Client: The target is a PDZ domain-containing protein from Trichonephila inaurata madagascariensis.

Target sequence: MAFQRPFLISLKRSDSSNRWGFGINGGKDYGEPIRVQSVIDDSLAEKSGLREGDEIIQVGRVNVQDLNLGQVHELLARCGNKIEMFIVR

Starting nanobody, numbered sequentially like the target: QVQLQESGGGLVQAGGSLRLSCAASAAISRRYFMGWYRQAPGKERAAAAAAYGDGITWAADSVKGRFTISRDNAKNTVYLQMNSLKPEDTAVYYCAAWLGPSPEGDYWGQGTQVTVSS

Backbone model:
Amino acid sequence: MAFQRPFLISLKRSDSSNRWGFGINGGKDYGEPIRVQSVIDDSLAEKSGLREGDEIIQVGRVNVQDLNLGQVHELLARCGNKIEMFIVR
Amino acid sequence: QVQLQESGGGLVQAGGSLRLSCAASAAISRRYFMGWYRQAPGKERAAAAAAYGDGITWAADSVKGRFTISRDNAKNTVYLQMNSLKPEDTAVYYCAAWLGPSPEGDYWGQGTQVTVSS
Repeated sequence: MAFQRPFLISLKRSDSSNRWGFGINGGKDYGEPIRVQSVIDDSLAEKSGLREGDEIIQVGRVNVQDLNLGQVHELLARCGNKIEMFIVR
Repeated sequence: QVQLQESGGGLVQAGGSLRLSCAASAAISRRYFMGWYRQAPGKERAAAAAAYGDGITWAADSVKGRFTISRDNAKNTVYLQMNSLKPEDTAVYYCAAWLGPSPEGDYWGQGTQVTVSS
């Protein structure tokens, strides 16, 4: 059912050298939401339930809807080994 | 088993305000989103606003800036303050609680009618 409602996706890894396995695109400066562009098969991201096309509206306690892509990349990099994201699908 | 009960719906003039309340019959884990869906005539039910944990909130673009959701975990209650109401906000509003994207395991209220007249 396509309810378009927010929910939490949590990503955890034991080592910062392990890649999450997802990419993002969009951003405020292009007038587009931040969206998951790709999820690598069998990645930590896929196993945690993240899907291509998911809109990311918040990372941790930071709303990303007014951020550009570079700012979101920096925010994700600062999350270390645990990312909690609010997703709209 | 948890039951959700809405209150506060009714008839209001365009530009007016209403406050909806939703009480849960027992504590709901902070891992649940609690929020409000609405269904206008002839349209799909869609999420309007949601609250997570200790105060993280979301609102759909169509109501952002006009609707404010708040959640009182001590009272097992979520509130929706609806300001600057428009006729297009006319809908049945449902309180809901959910963990993930699929509807399995959701809690739903019975719905309350909000009617906005010009």

Consultant: All structures and binding changes here are computed predictions, with no measurement to confirm them.

Client: Is the G100I variant expected to keep, gain or lose binding to the target?

Consultant: It is likely to lose a great deal. In the starting design, G100 in CDR3 hydrogen-bonds through its backbone to target R5. With isoleucine, no reliable bound arrangement emerges. Glycine takes little room and permits unusual backbone angles, so a branched side chain may crowd or distort the loop.

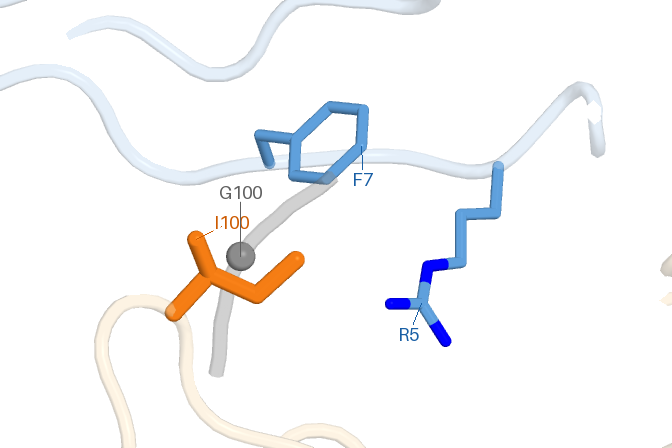
G100I near target R5 and F7, with the old side chain in gray, the new one in orange and target residues in blue. Dashes in these pictures mark polar contacts in a single prediction; the text follows the consensus of the predictions, so the two can differ.

Client: Claim: the W98Y variant and the running best bind about equally. True or false?

Consultant: False; the variant is predicted to bind worse. W98 in CDR3 rests against target R5 and P6 and hydrogen-bonds to the P6 backbone. Tyrosine keeps the packing but loses that bond, probably because its hydroxyl cannot stand in for tryptophan's ring NH. Binder Y37 also loses its hydrogen bond to target R5, and binder W58 its contact with target V88.

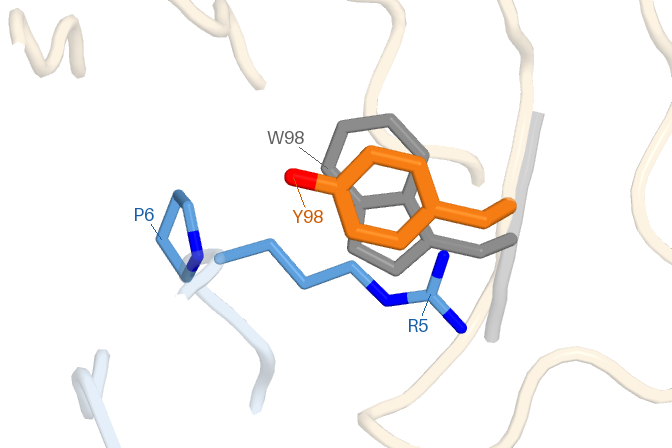
W98Y beside target R5 and P6.

Client: Should I prioritize F33I when choosing which binders to make?

Consultant: No particular reason; predicted binding is about unchanged. F33 in CDR1 lies against target P6, F7 and F86. Isoleucine gives up P6 but still reaches both phenylalanines, suggesting that a nonpolar side chain can serve without a ring. The running best keeps F33.

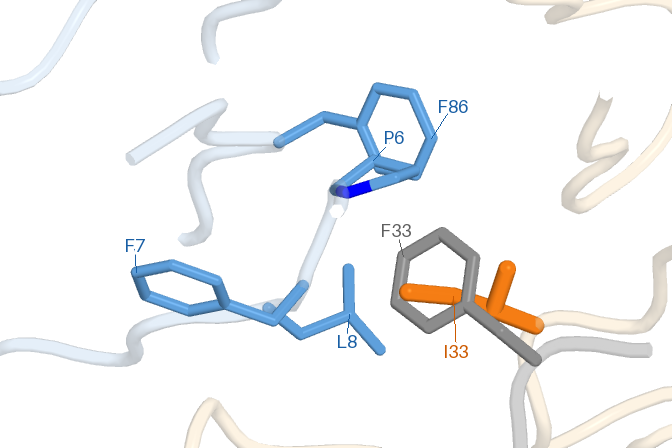
F33I with target P6, F7, L8 and F86.

Client: Determine whether W58P retains, exceeds or falls short of the binding of the running best.

Consultant: It falls short in the predictions. W58 in CDR2 covers target P6, I57 and V88, whereas the proline variant cannot be placed on the target with confidence. Proline removes a broad nonpolar surface and constrains the backbone, and either could matter.

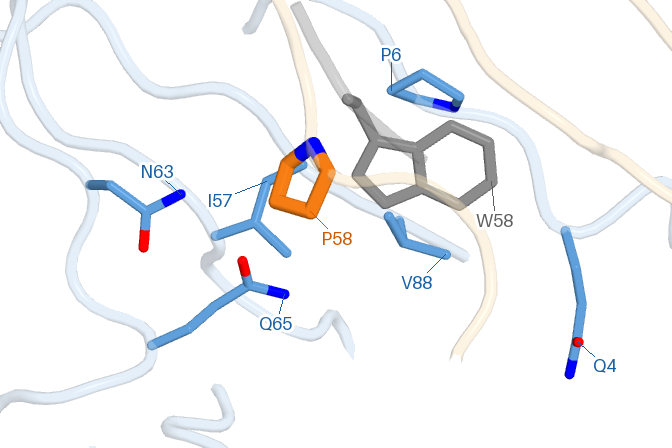
W58P laid onto the earlier design's pose, with target Q4, P6, I57, N63, Q65 and V88.

Client: What's the verdict on F33R?

Consultant: Unfavourable, with much weaker predicted binding. The phenylalanine's contacts with target P6, F7 and F86 give way to an uncertain binding arrangement. Since isoleucine is tolerated, the likely problem is putting a long, charged side chain into a nonpolar patch.

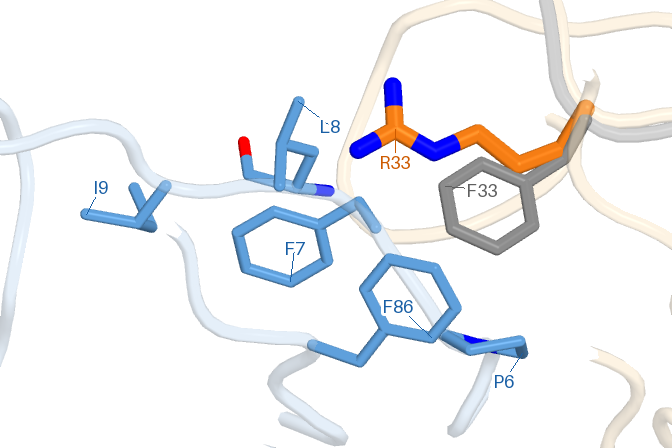
F33R laid onto the earlier design's pose, with target P6, F7, L8, I9 and F86.

Client: Would L99I be a gain or a loss for binding?

Consultant: Neither, as modelled. L99 in CDR3 only grazes target F7 and L8, and isoleucine does the same. Exchanging similar side chains with so little contact seems to matter little, and L99 stays.

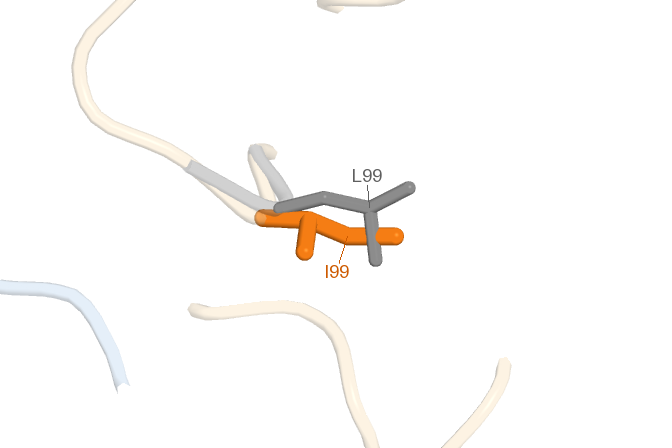
L99I, with no target residue close enough to be drawn.

Client: I would be grateful to learn whether P101D is expected to keep, gain or lose binding.

Consultant: It is likely to lose binding. P101 in CDR3 leans on target F7. Aspartate keeps that contact and adds a salt bridge to target R89, so the contacts alone don't explain the loss. Perhaps placing a charge against an aromatic ring costs more than the bridge returns.

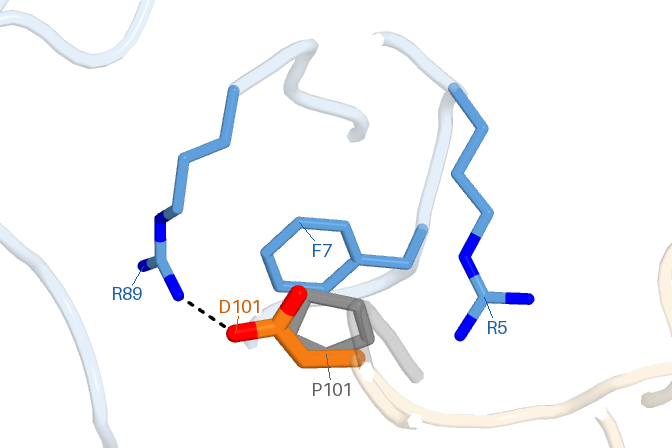
P101D with target R5, F7 and R89.

Client: Claim: R31K and the running best bind about equally. True or false?

Consultant: True, according to the predictions. R31 in CDR1 only brushes target L8 and E84. Lysine keeps the positive charge but makes no lasting contact, while binder P101 picks up target R89. Little appears to depend on this arginine here, and the starting design remains the running best.

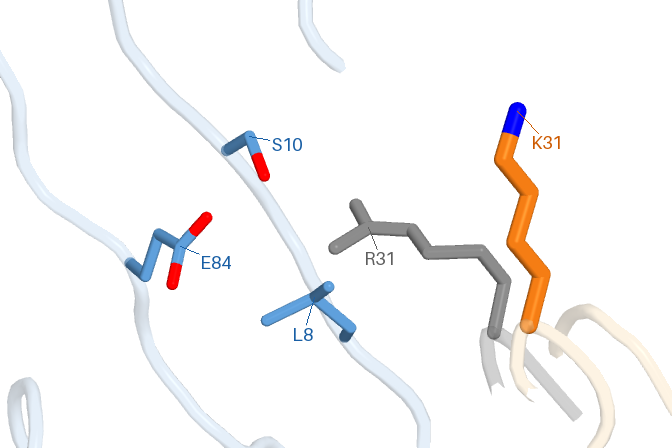
R31K near target L8, S10 and E84.

Client: Should I prioritize Y52S?

Consultant: Yes; predicted binding rises, and it becomes the running best. Y52 in CDR2 sits against target F86, whereas serine hydrogen-bonds to target Q58. Binder R31 now packs against target L8 and binder F33 against target I57, although binder I56 leaves F86 and binder R30 comes near the like-charged target R61. Removing the bulky ring may let the loops settle into a better fit.

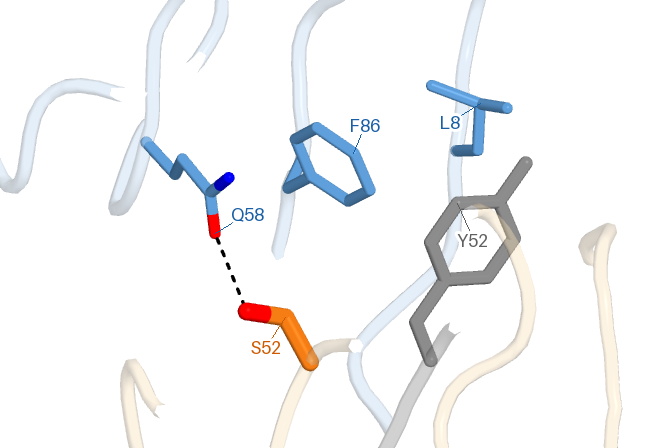
Y52S with target L8, Q58 and F86.

Client: Determine whether I56V retains, exceeds or falls short of the running best's binding.

Consultant: It is predicted to exceed it, and is carried forward alongside Y52S. I56 in CDR2 now touches target Q58 and N63. Valine keeps both and adds target I57, so the shorter side chain may let the loop sit closer. Binder R31 also approaches target K82, a like-charge pairing that is apparently tolerated.

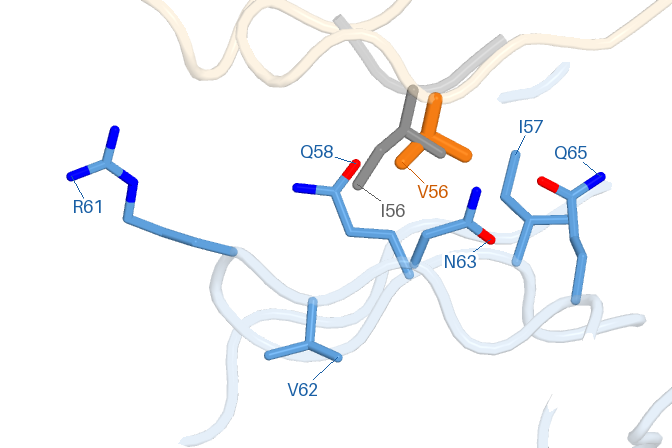
I56V with target I57, Q58, R61, V62, N63 and Q65.

Client: What's the verdict on A50L?

Consultant: Unfavourable; computed binding is far weaker. A50 in CDR2 fits against target P6, and the leucine variant finds no dependable pose. Both are nonpolar, so size is the probable cause: there seems to be room for a methyl group and little more.

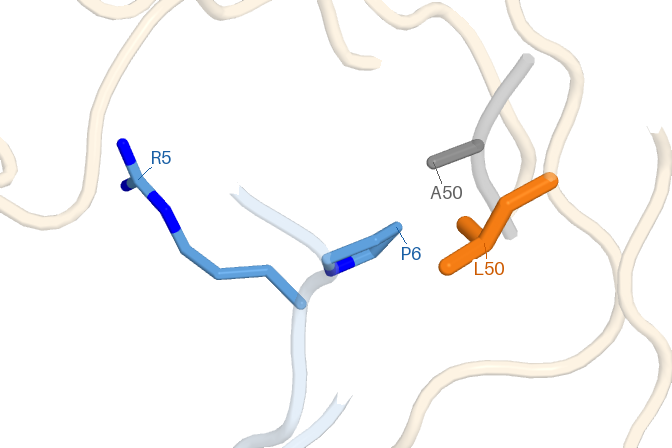
A50L beside target R5 and P6.

Client: Would D54T be a gain or a loss?

Consultant: A large predicted loss. D54 in CDR2 hydrogen-bonds to target Q58 and both packs and forms a salt bridge with target R61. Threonine keeps only the hydrogen bond. Binder S52 gains contact with target F86, but binder R31 loses its packing with target E84 and binder F33 with target I57. The negative charge probably anchors this side of the interface, perhaps also easing the repulsion between binder R30 and target R61, which separate in the variant.

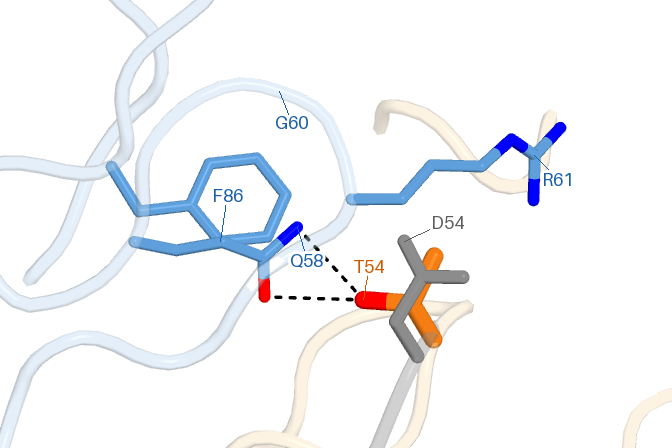
D54T with target Q58, G60, R61 and F86.

Client: Is P101W expected to keep, gain or lose binding?

Consultant: It is likely to gain, and becomes the running best. Where proline touches only target F7, tryptophan lies against both F7 and R5 and adds a backbone hydrogen bond to R5. A broad ring suits both an aromatic neighbour and arginine's flat, charged end. Given the aspartate result, this position seems to reward packing surface more than negative charge.

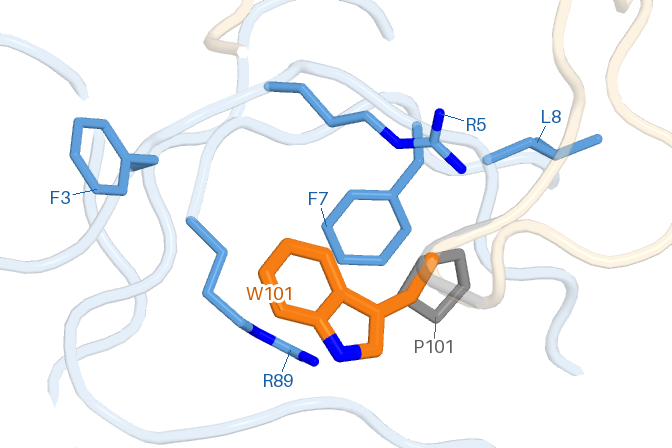
P101W with target F3, R5, F7, L8 and R89.

Client: Claim: W58L and the running best bind about equally. True or false?

Consultant: False; the variant is expected to bind worse. Binder W58 now spans target Q4, R5, P6 and V88. Leucine keeps only P6 of these and touches target F3 and I57. F3 trades binder E44 for binder A47 and A50, and hydrogen bonds vanish between binder Y37 and target R5, and between binder T57 and target Q65. With proline also weaker, the large ring appears to hold this region in place.

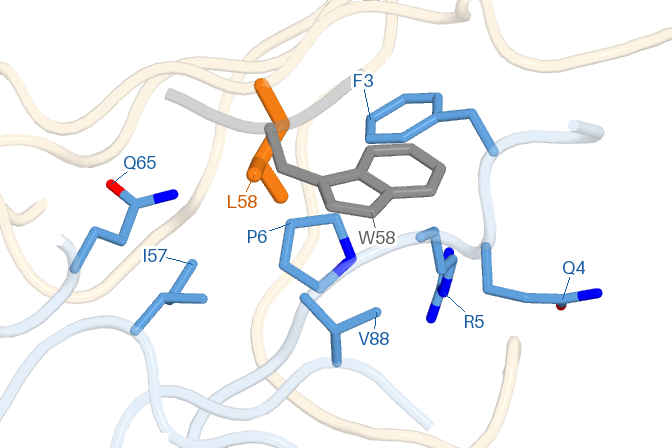
W58L with target F3, Q4, R5, P6, I57, Q65 and V88.

Client: Should I prioritize T57I?

Consultant: No particular reason; modelled binding stays about the same. Binder T57 in CDR2 hydrogen-bonds to target Q65 through its backbone, and isoleucine does likewise. That bond does not use the side chain, which probably explains the tolerance. T57 is kept.

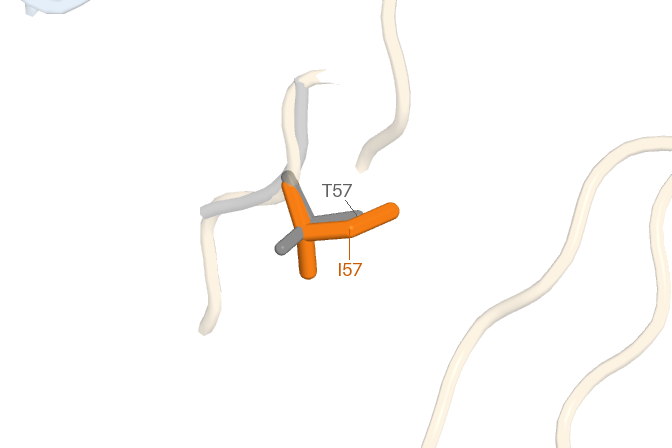
T57I, with no target residue close enough to be drawn.

Client: Determine whether R31K, made on the current running best, retains, exceeds or falls short of its binding.

Consultant: It retains it in the predictions. Binder R31 is now more involved, packing against target L8 and E84, forming a salt bridge with E84 and lying near target K82. Lysine reproduces all of this, so either long, positive side chain seems to serve. R31 stays.

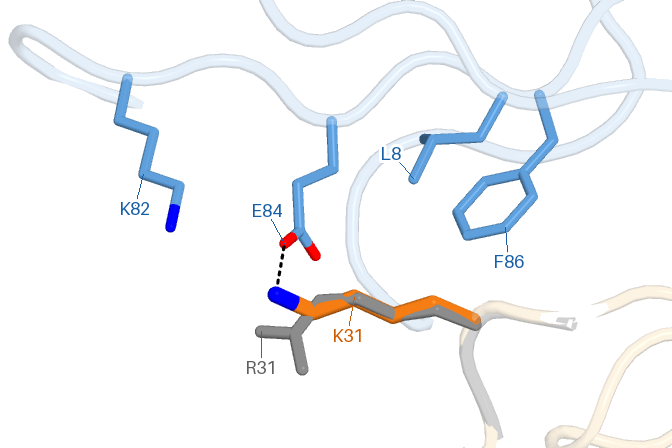
R31K with target L8, K82, E84 and F86.

Client: Which design is best overall?

Consultant: The one carrying Y52S, I56V and P101W. It is predicted to bind far better than the start, with a confidently modelled interface.

Its sequence: QVQLQESGGGLVQAGGSLRLSCAASAAISRRYFMGWYRQAPGKERAAAAAASGDGVTWAADSVKGRFTISRDNAKNTVYLQMNSLKPEDTAVYYCAAWLGWSPEGDYWGQGTQVTVSS

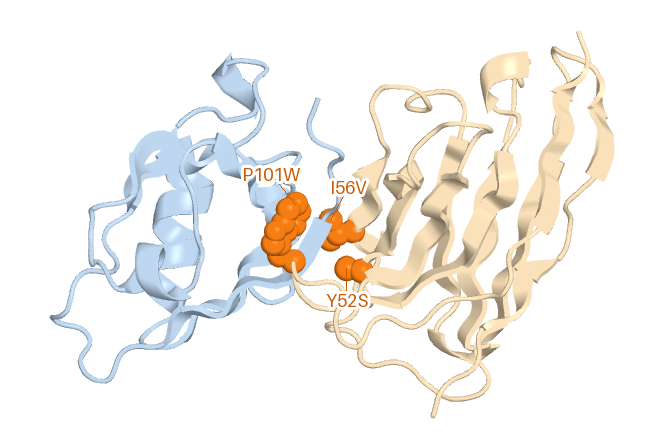
The whole final complex, with the target in pale blue, the binder in pale orange and side chains that differ from the start as orange spheres.

Client: What does this target want from a binder?

Consultant: The predictions favor a binder that wraps around target R5, P6 and F7. R5 takes hydrogen bonds from binder Y37 and the backbone of positions 100 to 102, plus a salt bridge from binder D106. Around this stretch they favor tryptophan at binder positions 58, 98 and 101, a nonpolar residue at 33, glycine at 100 and a small alanine at 50.

Along target I57, Q58, R61 and N63, they favor compact binder side chains, serine at 52 and valine at 56, with aspartate at 54 to pair with R61. Binder position 31 accepts arginine or lysine opposite target E84, while 57 and 99 tolerate isoleucine.

They disfavor extra bulk at binder positions 50 and 100, smaller replacements for W58 or W98, arginine at 33, aspartate at 101 and removing the charge at 54.